# Side-chain changes in a minibinder against an oyster fucolectin-domain protein

The target is a fucolectin tachylectin-4 pentraxin-1 domain-containing protein from Ostreidae.

Target sequence, possibly a single domain: MNIAVSKPAILSTIFYPTQKASNAVDNVINCTSGLLTAHSQEEFEPWLRIDLQAKYDVIKVTIFNRQDSYGFRLHDLQVNVGDNEQENSCGFFKGPASEGDQIVVYCASGSLGTYVLLKILSQPGEMDIFHVCEVQVIGDFKQ

Starting minibinder sequence: QELHMNEEELDEFLDHFSPYFDKEEIKKIFEESKDEKEAVEKAIAEFGGRSDNKEIFKEMAEMIFEAMLVVKNQ

Backbone model:
């Protein structure tokens, strides 16, 4: 079952106040407007972090892209799973995505943690924008 | 999920973008334009020089006119 729904989330930056991190975990998968997304400002390596509020062995992360425009901004996506002591790679999506894409990232074995971090890896000297319609997380409860 | 906004929220929304767009001029562009595409093109022509990033500027204009259309149709 999706363990990310309604969980605390933080964006690195927020483009417009209603485009906050909680839009990524509000169980809305059909974003026909960028105003319905979790949406960062333009910055180096923008990110979204989701607090799972317990320890999980994370199996997969599904990212629902916006349906309207600018879907190509989802690229070079590093997905990490971590806790207060360490953070390790779950998987990576090269992209670029298209509008409405549903991207599935299967985590490396033993991806244990209390949070999931999604970060666009920017090229040196370039800025990127992170936005997502929804993030779903599948994992096994550990503690 | 549908986008919802009342007139007071629209006013605050427009104020948020005031460094890039004059509120009264952007409202005039919305009223004079036949659709969002035309409105965005006019906004870029009049205000596009205020931003170094044309793609983000275009997205801001698109969000502004989408919000105005939502309020108009409620």
């Amino acid at each position: 079952m999706n363990i990310a729904v309604s969980k605390p989330a933080i964006l690195s930056t927020i483009f417009y106040p209603t485009q906050k991190a909680s839009n990524a975990v509000d169980n809305v998968i059909n974003c026909t407007s960028g105003l319905l997304t979790a949406h960062s400002q333009e910055e180096f390596e923008p990110w979204l972090r989701i607090d799972l509020q317990a320890k999980y062995d994370v199996i997969k992360v599904t990212i629902f892209n916006r349906q309207d425009s600018y879907g190509f901004r989802l690229h070079d996506l590093q997905v990490n799973v971590g806790d207060n002591e360490q953070e390790n790679s779950c998987g990576f999506f090269k992209g670029p995505a298209s509008e409405g894409d549903q991207i599935v990232v299967y985590c490396a074995s033993g991806s244990l943690g209390t949070y999931v971090l999604l970060k666009i890896l920017s090229q040196p000297g370039e800025m990127d924008i992170f936005h997502v319609c929804e993030v779903q997380v599948i994992g096994d409860f550990k503690q | 999920q549908e986008l919802h906004m009342n007139e007071e929220e629209l006013d605050e929304f427009l104020d948020h973008f005031s460094p890039y767009f004059d509120k009264e001029e952007i409202k005039k562009i919305f009223e004079e334009s036949k659709d969002e595409k035309e409105a965005v093109e006019k906004a870029i022509a009049e205000f596009g020089g205020r931003s170094d990033n044309k793609e983000i500027f275009k997205e801001m204009a698109e969000m502004i006119f989408e919000a105005m259309l939502v309020v108009k149709n409620q």

All structures and shifts in binding described here are computed, not measured.

## 1. Binder positions 53 and 66

Introduced together, tyrosine in place of Asn53 and isoleucine in place of Glu66 are a large setback for predicted binding relative to the incumbent, the best design so far. Originally, loop residue Asn53 hydrogen-bonds to target Glu42, and Glu66 in helix 4 to target Ser33. The variant cannot be placed reliably on the target. Losing these polar links may be responsible, but neither change is tested alone.

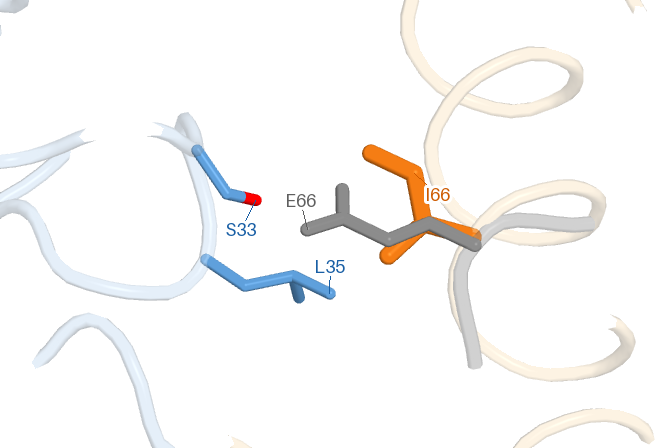
Isoleucine in place of Glu66 near target Ser33 and Leu35, with the old side chain gray, the new one orange and target residues blue. These views use one predicted model apiece and draw its polar contacts as dashes; the discussion ignores those that don't recur across predictions.

## 2. Binder position 62

The variant with aspartate in place of Glu62, in helix 4, is predicted to bind less well. Glutamate both hydrogen-bonds to target Tyr70 and lies against it, whereas aspartate keeps only the bond, so the extra methylene probably matters. Contacts also lapse between binder His16 and target Pro17, and between binder Glu55 and target Tyr70.

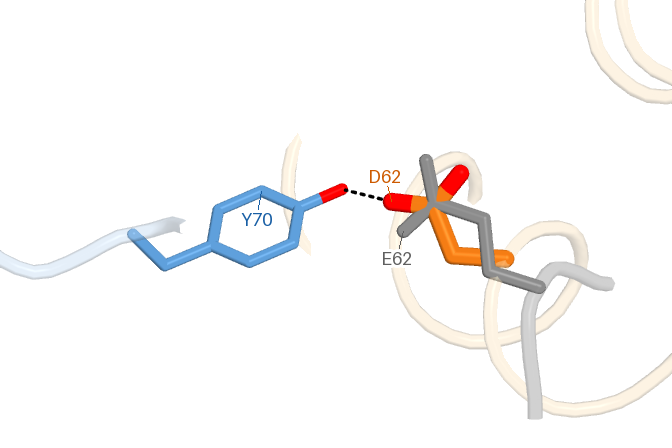
Aspartate in place of Glu62, with target Tyr70.

## 3. Binder position 58

Tryptophan in place of Lys58 amounts to a downgrade in predicted binding. Both side chains only graze target Tyr70 from helix 4, so the large ring finds no new surface to cover. Binder Ile56 loses touch with target Glu42, but the contacts offer no clear explanation.

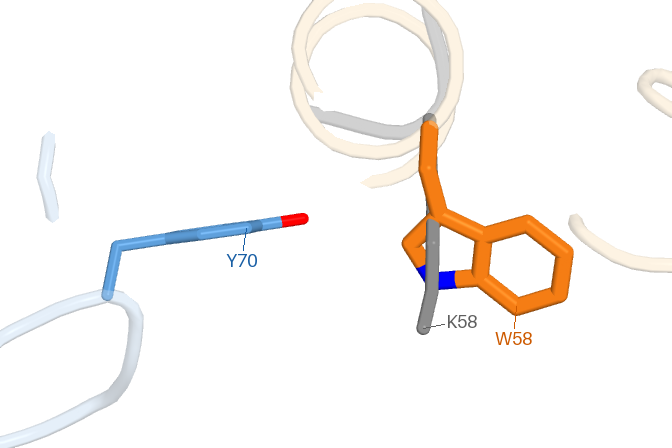
Tryptophan in place of Lys58, with target Tyr70.

## 4. Binder positions 17 and 56

The binder with tyrosine in place of Phe17 and glutamine in place of Ile56 is predicted to fall far short of the incumbent. Phe17 in helix 1 rests on target Tyr16, and Ile56 in helix 4 on target Phe15, Glu42 and Ile129. No dependable complex emerges for the variant. Added polarity at these largely nonpolar contacts is a plausible cause, though the changes cannot be separated.

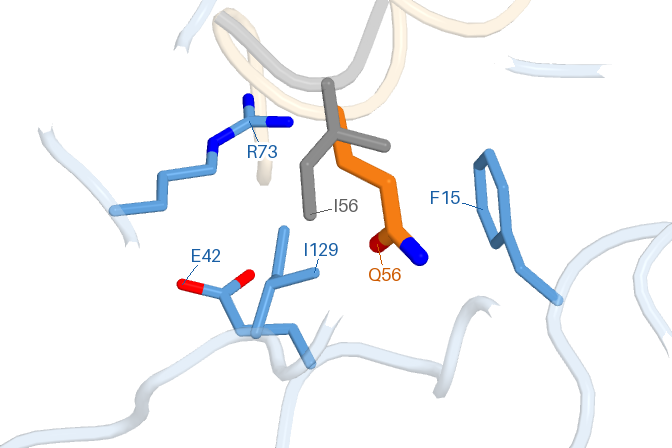
Glutamine in place of Ile56, with target Phe15, Glu42, Arg73 and Ile129.

## 5. Binder position 16

The model suggests that valine in place of His16 leaves affinity lower than before. Like histidine, valine meets target Tyr16 and Pro17 from helix 1. Binder Met60 and Met63 gain contact with target Tyr16, while binder Phe13 loses it. A flat ring may cover this target loop better than a short, branched side chain.

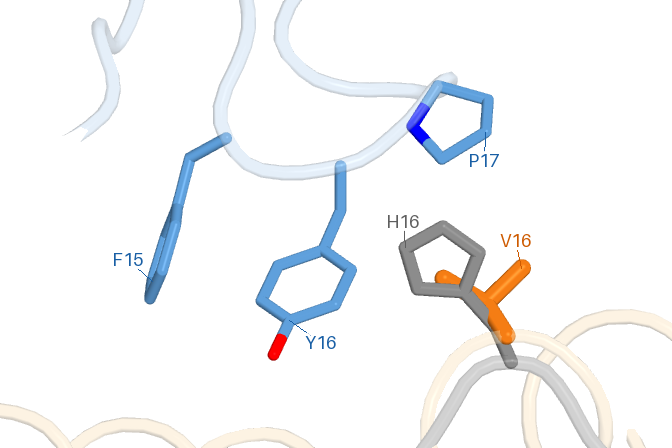
Valine in place of His16, with target Phe15, Tyr16 and Pro17.

## 6. Binder position 62

With alanine in place of Glu62, predicted binding is sharply down against the incumbent. The modelled arrangement becomes uncertain. A methyl group cannot supply glutamate's hydrogen bond to target Tyr70 and offers little surface, which may explain why alanine fares worse than aspartate.

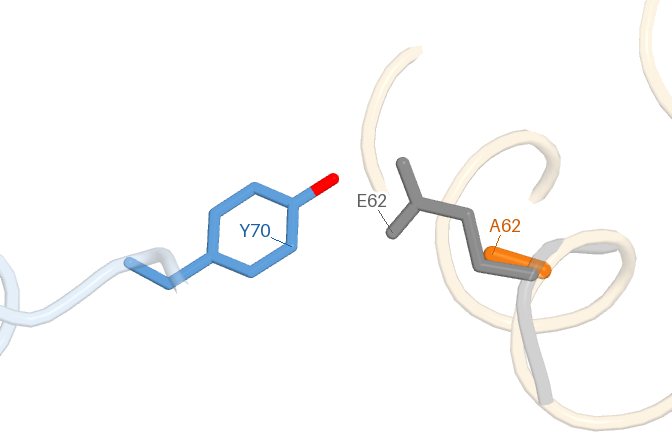
Alanine in place of Glu62, with target Tyr70.

## 7. Binder position 13

Introduced into helix 1, proline in place of Phe13 is a major setback for predicted binding. Phenylalanine sits against target Tyr16 and Leu35, while the variant has no trustworthy placement. Proline lacks a backbone amide hydrogen, so it probably distorts the helix as well as removing nonpolar surface.

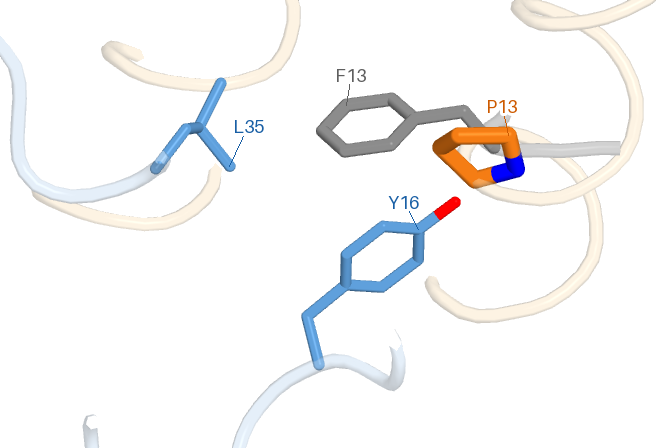
Proline in place of Phe13, superimposed on the incumbent's pose, with target Tyr16 and Leu35.

## 8. Binder position 59

The variant with arginine in place of Glu59 is expected to bind far more weakly. From helix 4, the glutamate forms salt bridges with target Arg66 and Arg73, hydrogen-bonds to target His39 and leans on target Tyr70. The variant yields no reliable complex, presumably because it brings positive charge to an already basic site.

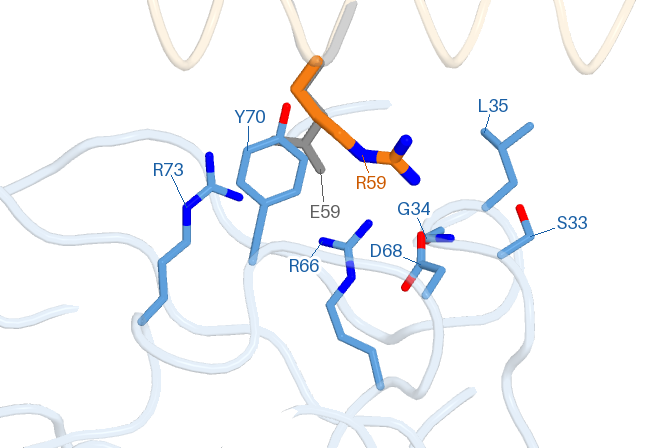
Arginine in place of Glu59, superimposed on the incumbent's pose, with target residues including Arg66, Tyr70 and Arg73.

## 9. Binder position 55

Tyrosine in place of Glu55 counts as a downgrade in computed binding. This helix 4 glutamate pairs with target Arg73 and lies along target Tyr70 and Phe72. Tyrosine merely brushes Tyr70 and Arg73. Despite its aromatic neighbours, the position appears better served by negative charge than by another ring.

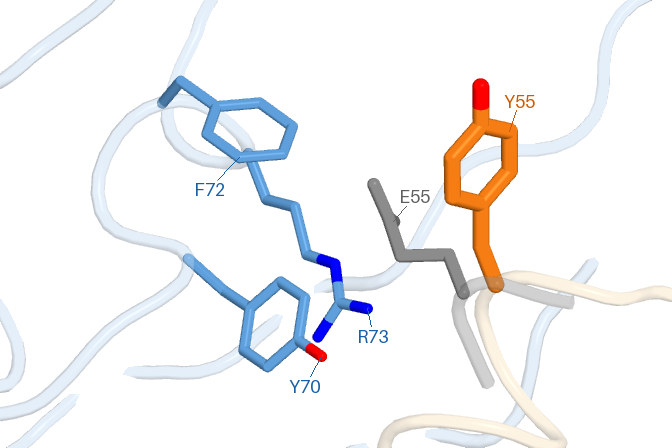
Tyrosine in place of Glu55, with target Tyr70, Phe72 and Arg73.

## 10. Binder position 16

The binder with tyrosine in place of His16 is predicted to outbind the incumbent, and replaces it. Tyrosine retains the contacts with target Tyr16 and Pro17 and adds a hydrogen bond to the backbone of target Phe15. The backbone of binder Gln1 also gains a bond to target Asn30. Given the valine result, a ring with a far-reaching polar tip seems to suit this loop.

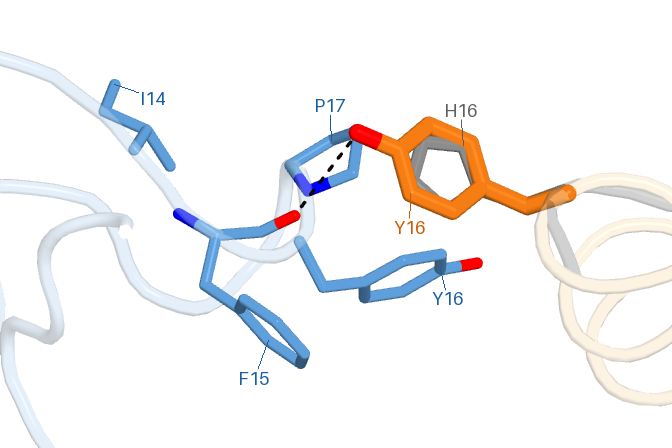
Tyrosine in place of binder His16, with target Ile14, Phe15, Tyr16 and Pro17.

## 11. Binder positions 62 and 66

The model suggests that glutamine in place of Glu62, with arginine in place of Glu66, leaves affinity much lower. Gln62 still touches target Tyr70, but without the hydrogen bond. Arg66 exchanges glutamate's bond to target Ser33 for one to Ser69 and a salt bridge with target Asp68. Meanwhile, binder Glu55 loses target Tyr70 and Arg73. The new pairings apparently fail to compensate, although neither change can be singled out.

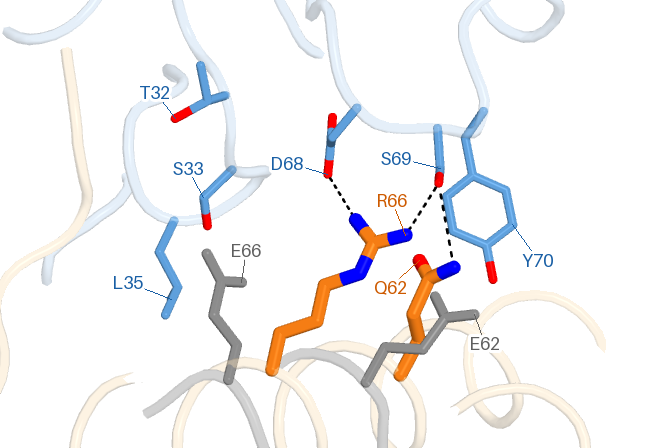
Glutamine in place of Glu62 and arginine in place of Glu66, with target residues including Ser33, Asp68, Ser69 and Tyr70.

## 12. Binder position 13

With lysine in place of Phe13, computed binding drops steeply. Lysine reaches the same target residues, Tyr16 and Leu35, so contacts alone do not explain the drop. A likely cost is holding a charged amine near nonpolar surface without a partner.

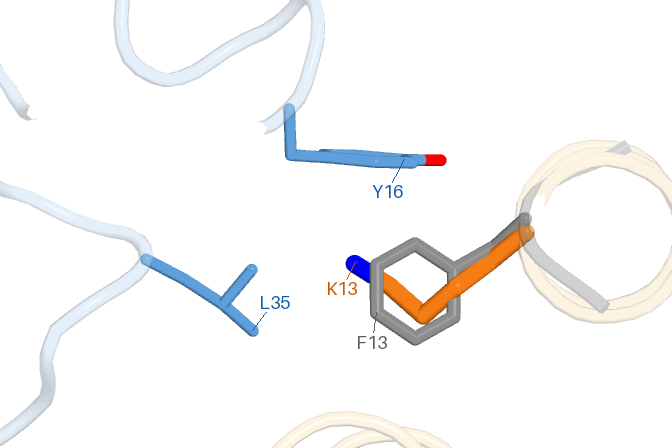
Lysine in place of Phe13, with target Tyr16 and Leu35.

## 13. Binder positions 56 and 58

Introduced together, valine in place of Ile56 and arginine in place of Lys58 improve predicted binding, and both are carried forward alongside binder Tyr16. The smaller valine keeps target Phe15 but gives up Glu42 and Ile129. Arginine, like lysine, only skims target Tyr70. These contacts do not account for the gain, and neither change can be credited alone.

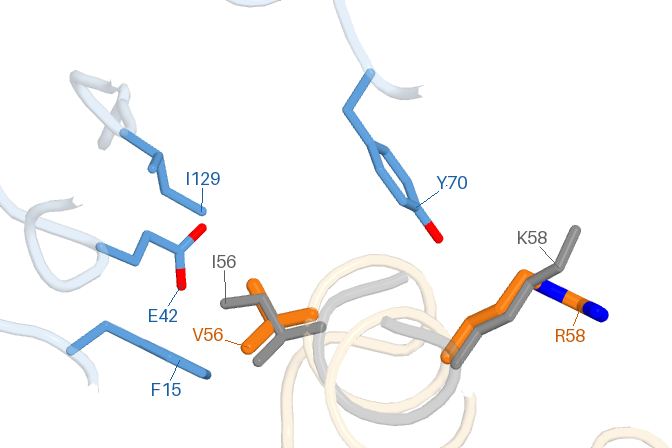
Valine in place of Ile56 and arginine in place of Lys58, with target Phe15, Glu42, Tyr70 and Ile129.

## 14. Binder position 60

The variant with isoleucine in place of Met60 is predicted to bind about as well as the incumbent. Either side chain extends from helix 4 to target Phe15, suggesting that nonpolar character matters more here than exact shape. Methionine stays.

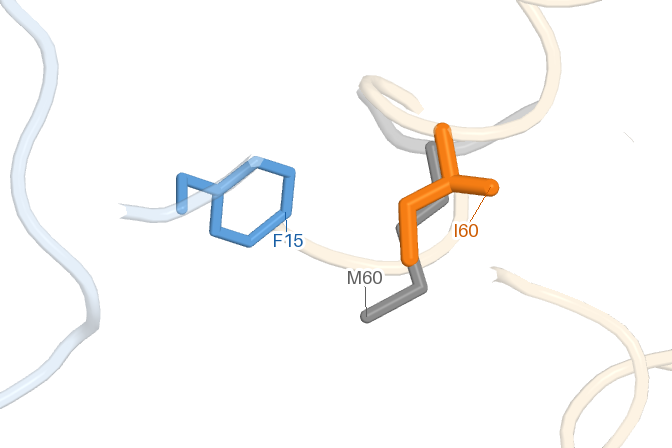
Isoleucine in place of Met60, with target Phe15.

## 15. Binder position 62

Leucine in place of Glu62 represents a downgrade in expected binding. The hydrogen bond and close contact with target Tyr70 give way to glancing encounters with target Asp68, Ser69 and Tyr70. Binder Glu66 also ends up near the like-charged target Asp68. Leucine's bulk may explain why it fares better than alanine, but it cannot replace the carboxylate.

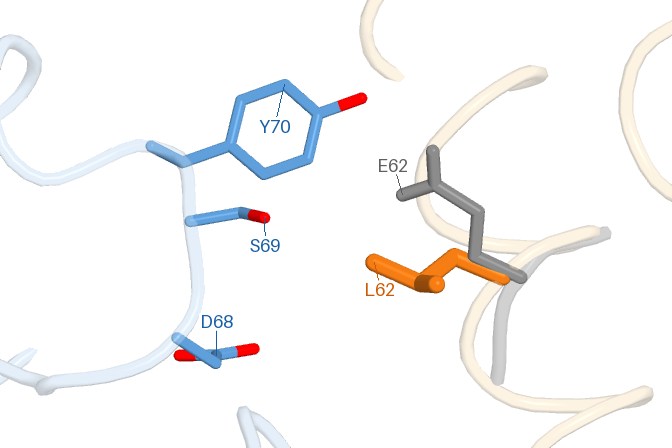
Leucine in place of Glu62, with target Asp68, Ser69 and Tyr70.

## 16. Binder position 13

The binder with leucine in place of Phe13 outperforms the incumbent in prediction and succeeds it. Leucine preserves the contacts with target Tyr16 and Leu35, and its backbone now hydrogen-bonds to that tyrosine. Binder Met63 also reaches the tyrosine, and binder Gln1 gains a backbone-to-backbone bond with target Asn30, while binder Phe17 loses target Phe15. Unlike lysine or proline, leucine is both nonpolar and helix-friendly, and its smaller size may permit a closer fit than phenylalanine.

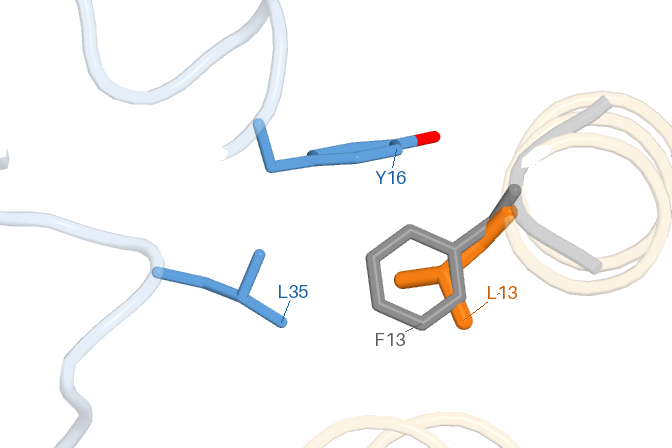
Leucine in place of Phe13, with target Tyr16 and Leu35.

## 17. Binder position 2

The model suggests that lysine in place of Glu2 leaves affinity roughly where it was. Both residues, in the binder's N-terminal loop, make only marginal contact with target Thr32 and Leu36, which probably explains why charge reversal matters little. Glutamate is retained.

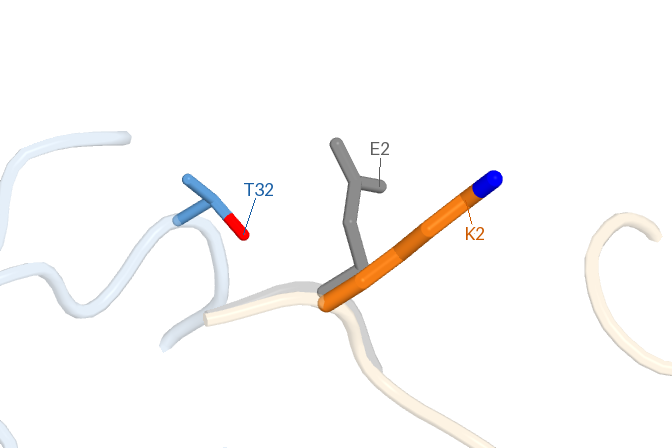
Lysine in place of Glu2, with target Thr32.

## What the predictions favor

The best design carries Leu13, Tyr16, Val56 and Arg58. It is predicted to bind far better than the starting design, with a confidently modelled interface.

Final sequence: QELHMNEEELDELLDYFSPYFDKEEIKKIFEESKDEKEAVEKAIAEFGGRSDNKEVFREMAEMIFEAMLVVKNQ

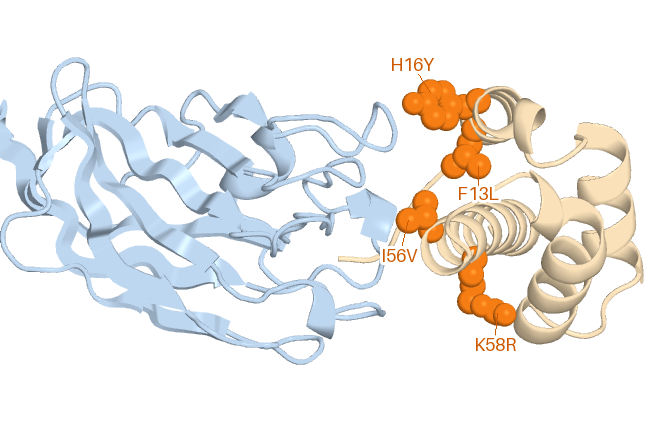
The final complex, with the target pale blue, the binder pale orange and side chains that differ from the start as orange spheres.

The predictions favor nonpolar coverage of target Phe15, Tyr16, Pro17 and Leu35. Leucine is the best residue tried at binder position 13, and tyrosine at 16, where it bonds to the target backbone. Binder Phe17, Val56, Met63 and either methionine or isoleucine at 60 complete this surface.

Around target His39, Arg66, Tyr70 and Arg73, they favor glutamates on helix 4. Binder Glu55 and Glu59 answer the arginines, while Glu62 offers both reach and a hydrogen bond to the tyrosine. Binder Asn53 and Glu66 supply further hydrogen bonds and seem worth keeping, though neither is varied alone.

They disfavor proline or lysine at binder position 13, valine at 16, tyrosine at 55, tryptophan at 58, positive charge at 59, and shorter or nonpolar side chains at 62.